# Side-chain replacements in a minibinder for a Ktedonobacterales protein

## The starting design

The target is a pyridoxamine 5'-phosphate oxidase N-terminal domain-containing protein from Ktedonobacterales, possibly represented here by a single domain.

Target sequence: MLDLSLPPEVTAVFEAFRCCEFTTLNKQGVPVTWPVSAVYFPERGQFLITTSISFPQKVWNIRRNPKVSLLFSDPTGSGLTTPPIVLVQGNATVSDEIVVLNEDMKRFWRELYQRQPSSRGYSSNALSRKLMSWYYIRWCIYITPHSIHWYPEGNMQQAGQTIEVNHGKY

Starting binder, 80 residues: MSFFSPEELDRAADEFADEIVATLLKLPAENGGDDEEYALVFKMKPQIRKLLKEYPFLLDDPSMTPKEYADHMRAAVNQP

Predicted starting complex, target first:
């Protein structure tokens, strides 16, 4: 198992937060940020994010420029007391194939269901039903960190802490 | 589960994959339309068709609610 030797308070953020802010660069080089659910794979030192085929912008952005970030700043629903604010910077890769279920997607959904039980869909208008039909056909996006920066207790009045992750090619 | 015969399932998956691709092709057209964006959408058609045959509940069944879709996924996620 590859463990980045992160403080337990930081790995608790990765394991408990319902969402984080995910940033990619569009074709004009402008940052585009959306909330996502990310699952941390400590044995791989990677995060998994998924996006449905209805929202391919992240895929286009990553295929063009793999530089991405994840910001964990909203502890709502995590059950953590004064967790750190955590910034992850790294490179993303997108799976060649879309999927509905493979082993990584099963793990992704199990984690999501545990953290957000109320995120199990509920009815709305007819358009919402059609989008739910396509919702489960997804790209896998894998993020390999090259740096992780955090502010203990979320206190940005103090200097943050940083780990640089070297995978031999950075 | 699905009540399609194999031939009906194959036809329904192909037709629905065509509809999905036609809809998704509007996204590059609205977003500047470069070749790589269109290529991604075109590459998805055979993948979508295959997945719809493997997971027939994803075919747009007007009798299914969002909860029923979610329940199918939850059950499938928990299979070994």
């Amino acid at each position: 198992m590859l463990d980045l030797s992160l403080p337990p308070e930081v790995t608790a953020v990765f394991e408990a937060f319902r969402c984080c802010e995910f940033t990619t660069l569009n074709k004009q080089g402008v940052p585009v940020t959306w909330p996502v659910s990310a699952v941390y794979f400590p044995e791989r030192g990677q995060f998994l994010i998924t996006t449905s085929i209805s929202f391919p912008q992240k895929v286009w952005n990553i295929r063009r420029n793999p530089k991405v970030s994840l910001l964990f700043s909203d502890p709502t629903g995590s059950g953590l007391t004064t967790p750190p604010i955590v910034l992850v910077q790294g490179n993303a890769t997108v799976s060649d194939e879309i999927v509905v279920l493979n082993e990584d997607m099963k793990r992704f959904w199990r984690e999501l269901y545990q953290r957000q039980p109320s995120s199990r869909g509920y009815s709305s208008n007819a358009l919402s039903r059609k989008l739910m039909s396509w919702y489960y056909i997804r790209w896998c996006i894998y993020i390999t960190p090259h740096s992780i920066h955090w502010y203990p207790e979320g206190n940005m009045q103090q200097a943050g802490q940083t780990i640089e992750v070297n995978h031999g090619k950075y | 589960m699905s009540f399609f015969s194999p031939e009906e399932l194959d036809r329904a998956a192909d037709e629905f994959a065509d509809e999905i691709v036609a809809t998704l092709l509007k996204l590059p057209a609205e977003n500047g339309g470069d070749d790589e964006e269109y290529a991604l959408v075109f590459k998805m058609k055979p993948q979508i068709r295959k997945l719809l045959k493997e997971y027939p509940f994803l075919l747009d069944d007007p009798s299914m609610t969002p909860k029923e879709y979610a329940d199918h996924m939850r059950a499938a996620v928990n299979q070994p």

The binder's first helix lies against the target's Ile53, Pro56, Trp60 and Trp134. Its second runs from Trp60 past Trp139 to the loop spanning Glu97 to Val100. The third touches Tyr136 and Ile137, and the fourth reaches Trp109 and Tyr113.

All structures and binding changes here are computed by a prediction model, not measured. Each step modifies the working design, the best variant so far.

## Step 1: N31M

The binder's loop residue Asn31 hydrogen-bonds to the backbone of the target's Lys27. For the N31M variant, we would expect weaker binding than for the working design. Methionine rests on the target's Gln57, while the hydrogen bond and binder Glu37's salt bridge to Lys27 disappear. A polar residue may anchor this loop better, and Asn31 stays.

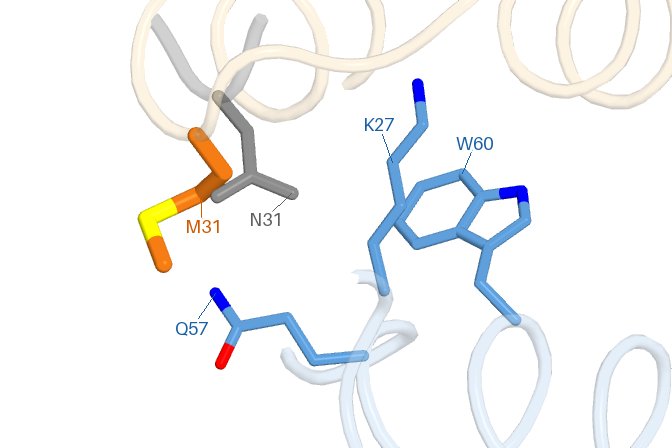
N31M near the target's Lys27, Gln57 and Trp60, with the old side chain gray, the new one orange and target residues blue. Only one of the repeated predictions is pictured each time, with dashes for its possible hydrogen bonds; the text follows the consensus of the predictions, so the two can differ.

## Step 2: M44F + Y55M

Binder Met44, in helix 2, contacts the target's Ile53, Ile98 and Trp139, while loop residue Tyr55 covers the target's Val100 and Leu101. According to the model, M44F + Y55M likely diminishes binding sharply. Met55 keeps both partners, but Phe44 loses Ile53, and binder Leu40 leaves Val59 and Trp139. The rigid ring may displace helix 2, though either replacement could be responsible. Both are discarded.

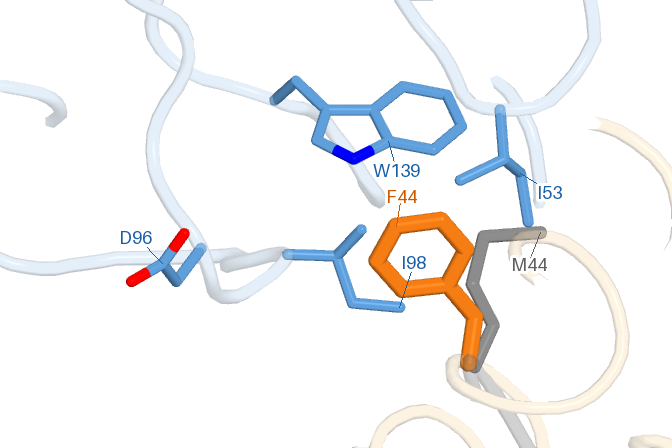
M44F with the target's Ile53, Ile98 and Trp139.

## Step 3: Y69H

In helix 4, binder Tyr69 grazes the target's Ser133 and Tyr136. Y69H appears inconsequential for predicted binding. Histidine only brushes Ser133, so one marginal contact seems to substitute for another. Tyrosine remains.

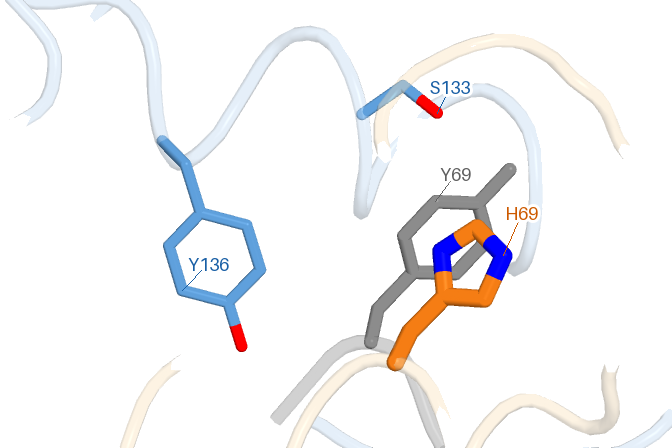
Y69H beside the target's Ser133 and Tyr136.

## Step 4: L27T + R74M

Binder Leu27, in helix 1, rests on the target's Pro56, and Arg74, in helix 4, on its Tyr113. The model's output for L27T + R74M is impaired binding. Thr27 meets Trp60 instead, and Met74 retains Tyr113. Threonine offers less nonpolar surface than leucine, a possible but unisolated cause. Neither is kept.

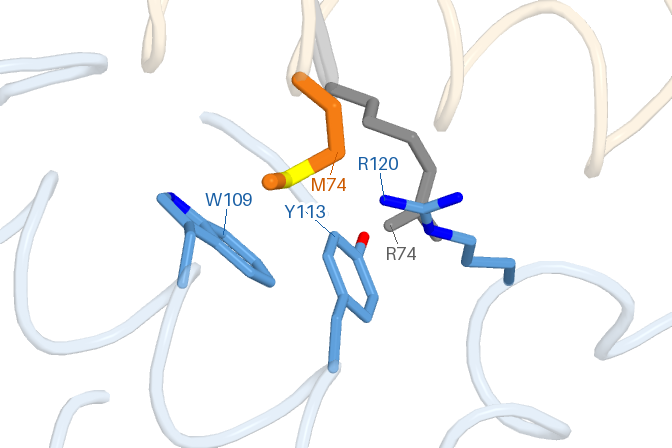
R74M among the target's Trp109, Tyr113 and Arg120.

## Step 5: D61A

Binder Asp61, in helix 3, has no persistent target contact. Predicted binding strength for D61A seems higher than for the working design. Alanine settles against the target's Ser133. Binder Leu58 loses its hydrogen bond to that residue, but Tyr69 gains one and packs against target Tyr136, while Pro62 bonds to Arg129. Removing a carboxylate that is costly to bury plausibly lets this region sit closer. D61A enters the working design.

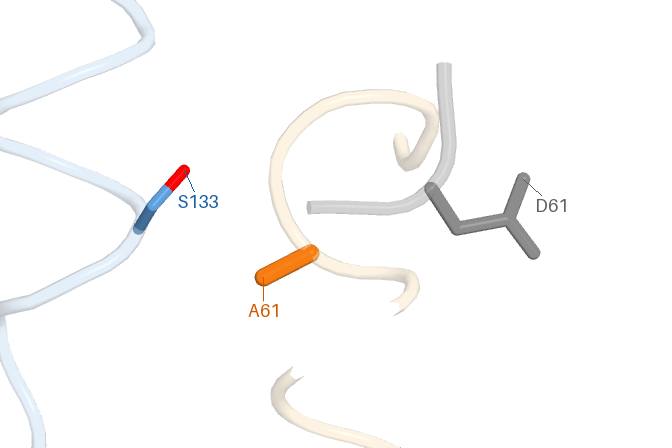
D61A at the target's Ser133, with the old binder superimposed on the new pose.

## Step 6: R74E + V77M

Binder Arg74 now only skims the target's Tyr113. Val77, also in helix 4, contacts the target's Lys106, Trp109 and Arg110, with a backbone hydrogen bond to the last. For R74E + V77M, we would expect stronger binding. Glu74 forms a salt bridge with the target's Arg120. Met77 gives up the hydrogen bond but keeps the packing and extends it to Leu101. Charge matching and longer hydrophobic reach could each contribute, and both replacements are carried forward.

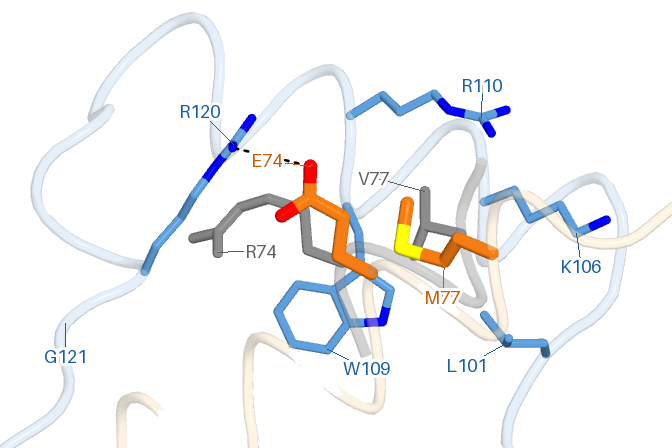
R74E + V77M with the target's Leu101, Lys106, Trp109, Arg110 and Arg120.

## Step 7: E37Y

Binder Glu37, in helix 2, forms salt bridges with the target's Lys27 and Arg64 and leans on Trp60. The model suggests that E37Y likely diminishes binding. Tyrosine contacts Pro56 and Trp60, but the salt bridges vanish, as does binder Gly32's hydrogen bond to Lys27. Ring packing apparently cannot replace the charge pairing, so Glu37 stays.

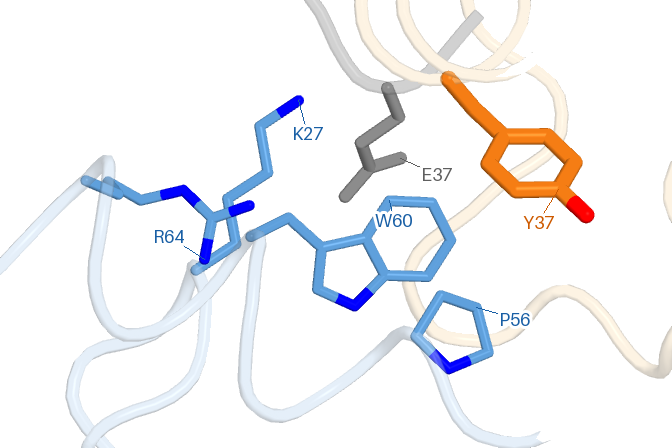
E37Y with the target's Lys27, Pro56, Trp60 and Arg64.

## Step 8: F16Y + K50R

Binder Phe16, in helix 1, lightly touches the target's Ser133 and Trp134, while Lys50, in helix 2, has no lasting partner. F16Y + K50R appears to make no difference in the model. Tyr16 hydrogen-bonds to Trp134, and Arg50 pairs with the target's Glu97. These bonds may merely repay the cost of displacing water. Neither replacement is adopted.

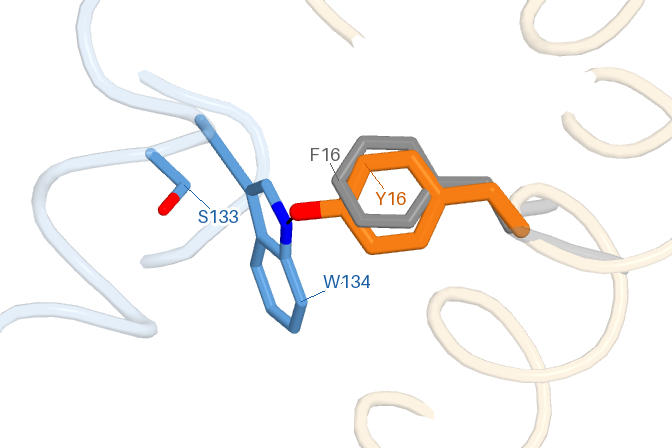
F16Y next to the target's Ser133 and Trp134.

## Step 9: L27A

Binder Leu27 now contacts both Pro56 and Trp60 of the target. For L27A, the model reports impaired binding. Alanine makes no stable contact, presumably because a methyl group cannot reach those rings. Leucine is retained.

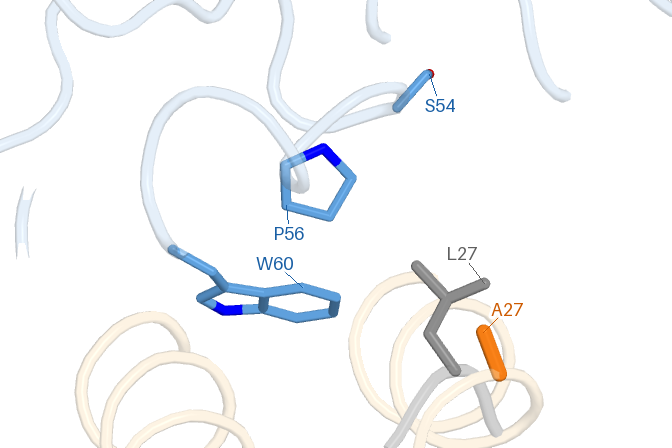
L27A facing the target's Ser54, Pro56 and Trp60.

## Step 10: I48W + E74I

Binder Ile48, in helix 2, touches the target's Ile53, and Glu74 pairs with its Arg120. Predicted binding strength for I48W + E74I seems far lower than for the working design. Trp48 contacts Ile53 and Ile98, and Ile74 trades the salt bridge for packing on Tyr113. Binder Leu24 and Pro66 lose target Trp134 and Tyr122, respectively, perhaps because the bulky indole shifts the fit. The pair is dropped.

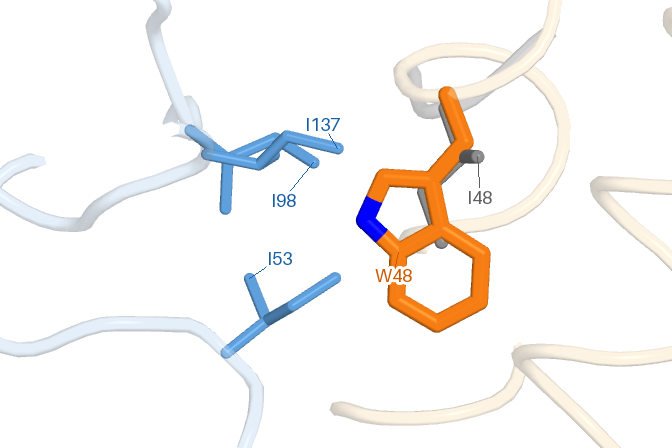
I48W among the target's Ile53, Ile98 and Ile137.

## Step 11: E37K

This replacement reverses the charge of binder Glu37, the partner of target Lys27 and Arg64. We would expect E37K to bind more weakly than the working design. Lysine keeps only the Trp60 contact and is probably repelled by the basic pair. Glutamate remains.

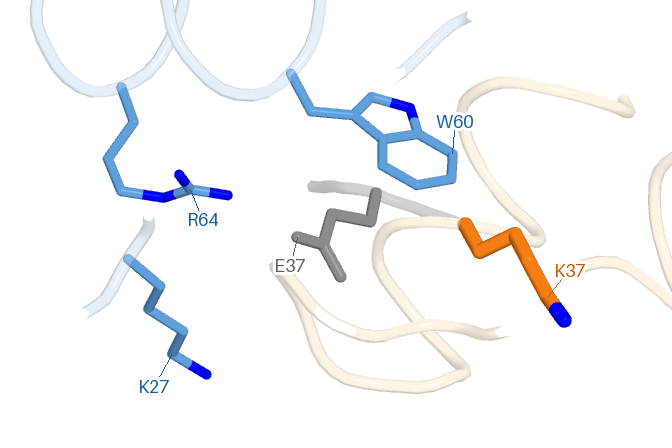
E37K with the target's Lys27, Trp60 and Arg64.

## Step 12: L27M + F57Y

Binder Leu27 spans the target's Pro56 and Trp60, whereas Phe57, in helix 3, has no regular target contact. From what the model says, L27M + F57Y likely diminishes binding greatly. Met27 holds only Pro56, and Tyr57 grazes target Val100. These small contact changes do not explain so large a drop. Both replacements are set aside.

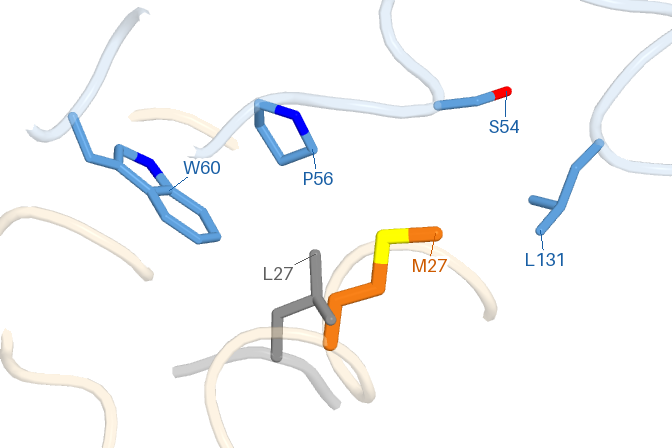
L27M near the target's Ser54, Pro56 and Trp60.

## Step 13: L27I + M44Q

Binder Leu27, against target Pro56 and Trp60, changes together with Met44, against Ile53, Ile98 and Trp139. L27I + M44Q appears neutral for predicted binding. Ile27 keeps both contacts and adds Ser54, while Gln44 retains only Trp139. A branched hydrophobic residue seems to suit position 27, although opposing effects could be cancelling. The working design is unchanged.

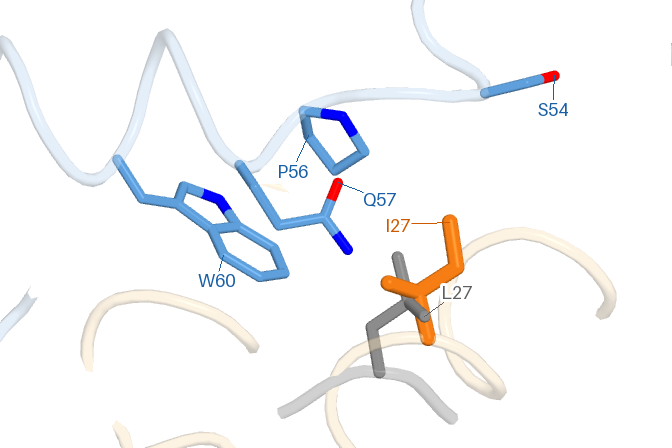
L27I with the target's Ser54, Pro56 and Trp60.

## Step 14: E37M + A70R

Binder Glu37 bridges target Lys27 and Arg64, and Ala70, in helix 4, skims the target's Arg120 and Tyr136. The model indicates impaired binding for E37M + A70R. Met37 keeps Trp60 without the salt bridges, and Arg70 lies against Tyr113. The result fits the earlier losses of Glu37, though arginine may contribute. Neither is carried forward.

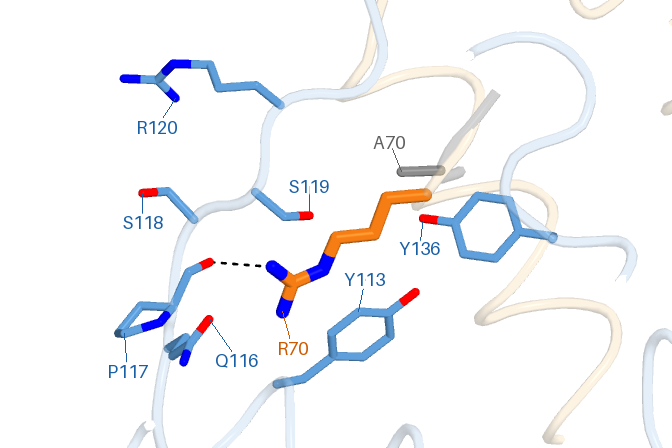
A70R near the target's Tyr113, Arg120 and Tyr136.

## Step 15: Y55V

Binder Tyr55 covers the target's Val100 and Leu101. Computed binding strength for Y55V seems much lower than for the working design. Valine reaches only Leu101, and binder Ile48 loses target Ile53. The broad ring probably both covers this patch and supports neighbouring packing, so Y55M may also have contributed in step 2. Tyr55 stays.

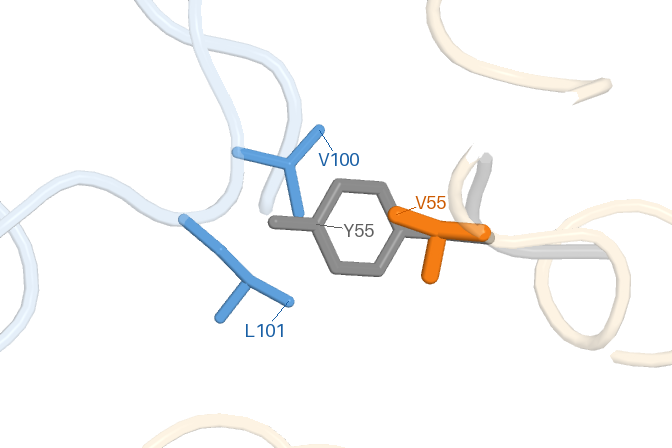
Y55V against the target's Val100 and Leu101.

## Step 16: E74I

Binder Glu74, paired with target Arg120, is now replaced alone. For E74I, we would expect binding on par with the working design. Isoleucine packs against Tyr113 and Arg120, apparently compensating for the salt bridge. This points to I48W as the main liability in step 10. Glu74 is retained.

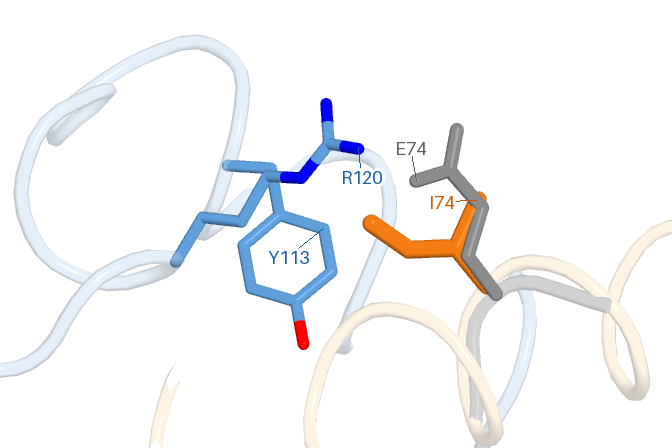
E74I with the target's Tyr113 and Arg120.

## The final design and what the target favors

The best design, D61A + R74E + V77M, has a confidently modelled interface and is predicted to bind more strongly than the starting design.

Final sequence: MSFFSPEELDRAADEFADEIVATLLKLPAENGGDDEEYALVFKMKPQIRKLLKEYPFLLDAPSMTPKEYADHMEAAMNQP

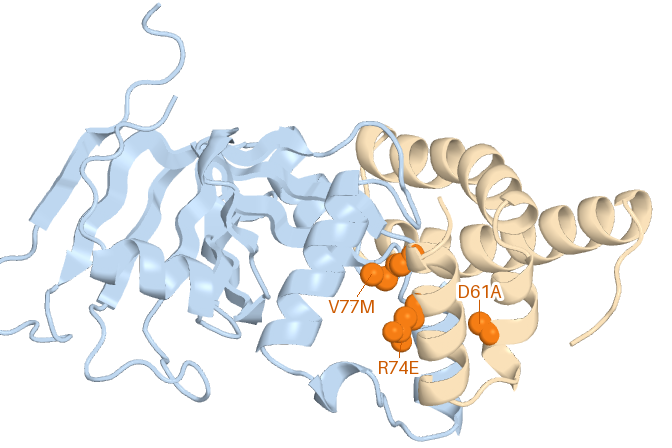
The final complex, with the target pale blue, the binder pale orange and side chains that differ from the start as orange spheres.

The predictions favor a largely hydrophobic interface with an acidic anchor, binder Glu37, facing target Lys27 and Arg64. They favor leucine, or possibly isoleucine, at binder position 27 against Pro56 and Trp60, and tyrosine at 55 over Val100 and Leu101. Binder Leu40, Met44, Ile48 and Leu51 line the patch around Ile53, Ile98 and Trp139, where larger rings at 44 or 48 occur only in variants predicted to be much weaker.

Position 61 favors small, uncharged alanine over aspartate beside target Ser133. Methionine at 77 fits against Leu101 and Trp109, though its benefit is never isolated, and position 74 accepts glutamate or isoleucine. The predictions argue against removing the negative charge at 37, shrinking 27 or 55, or placing methionine at 31, and they show no gain from the added polar bonds at 16 and 50.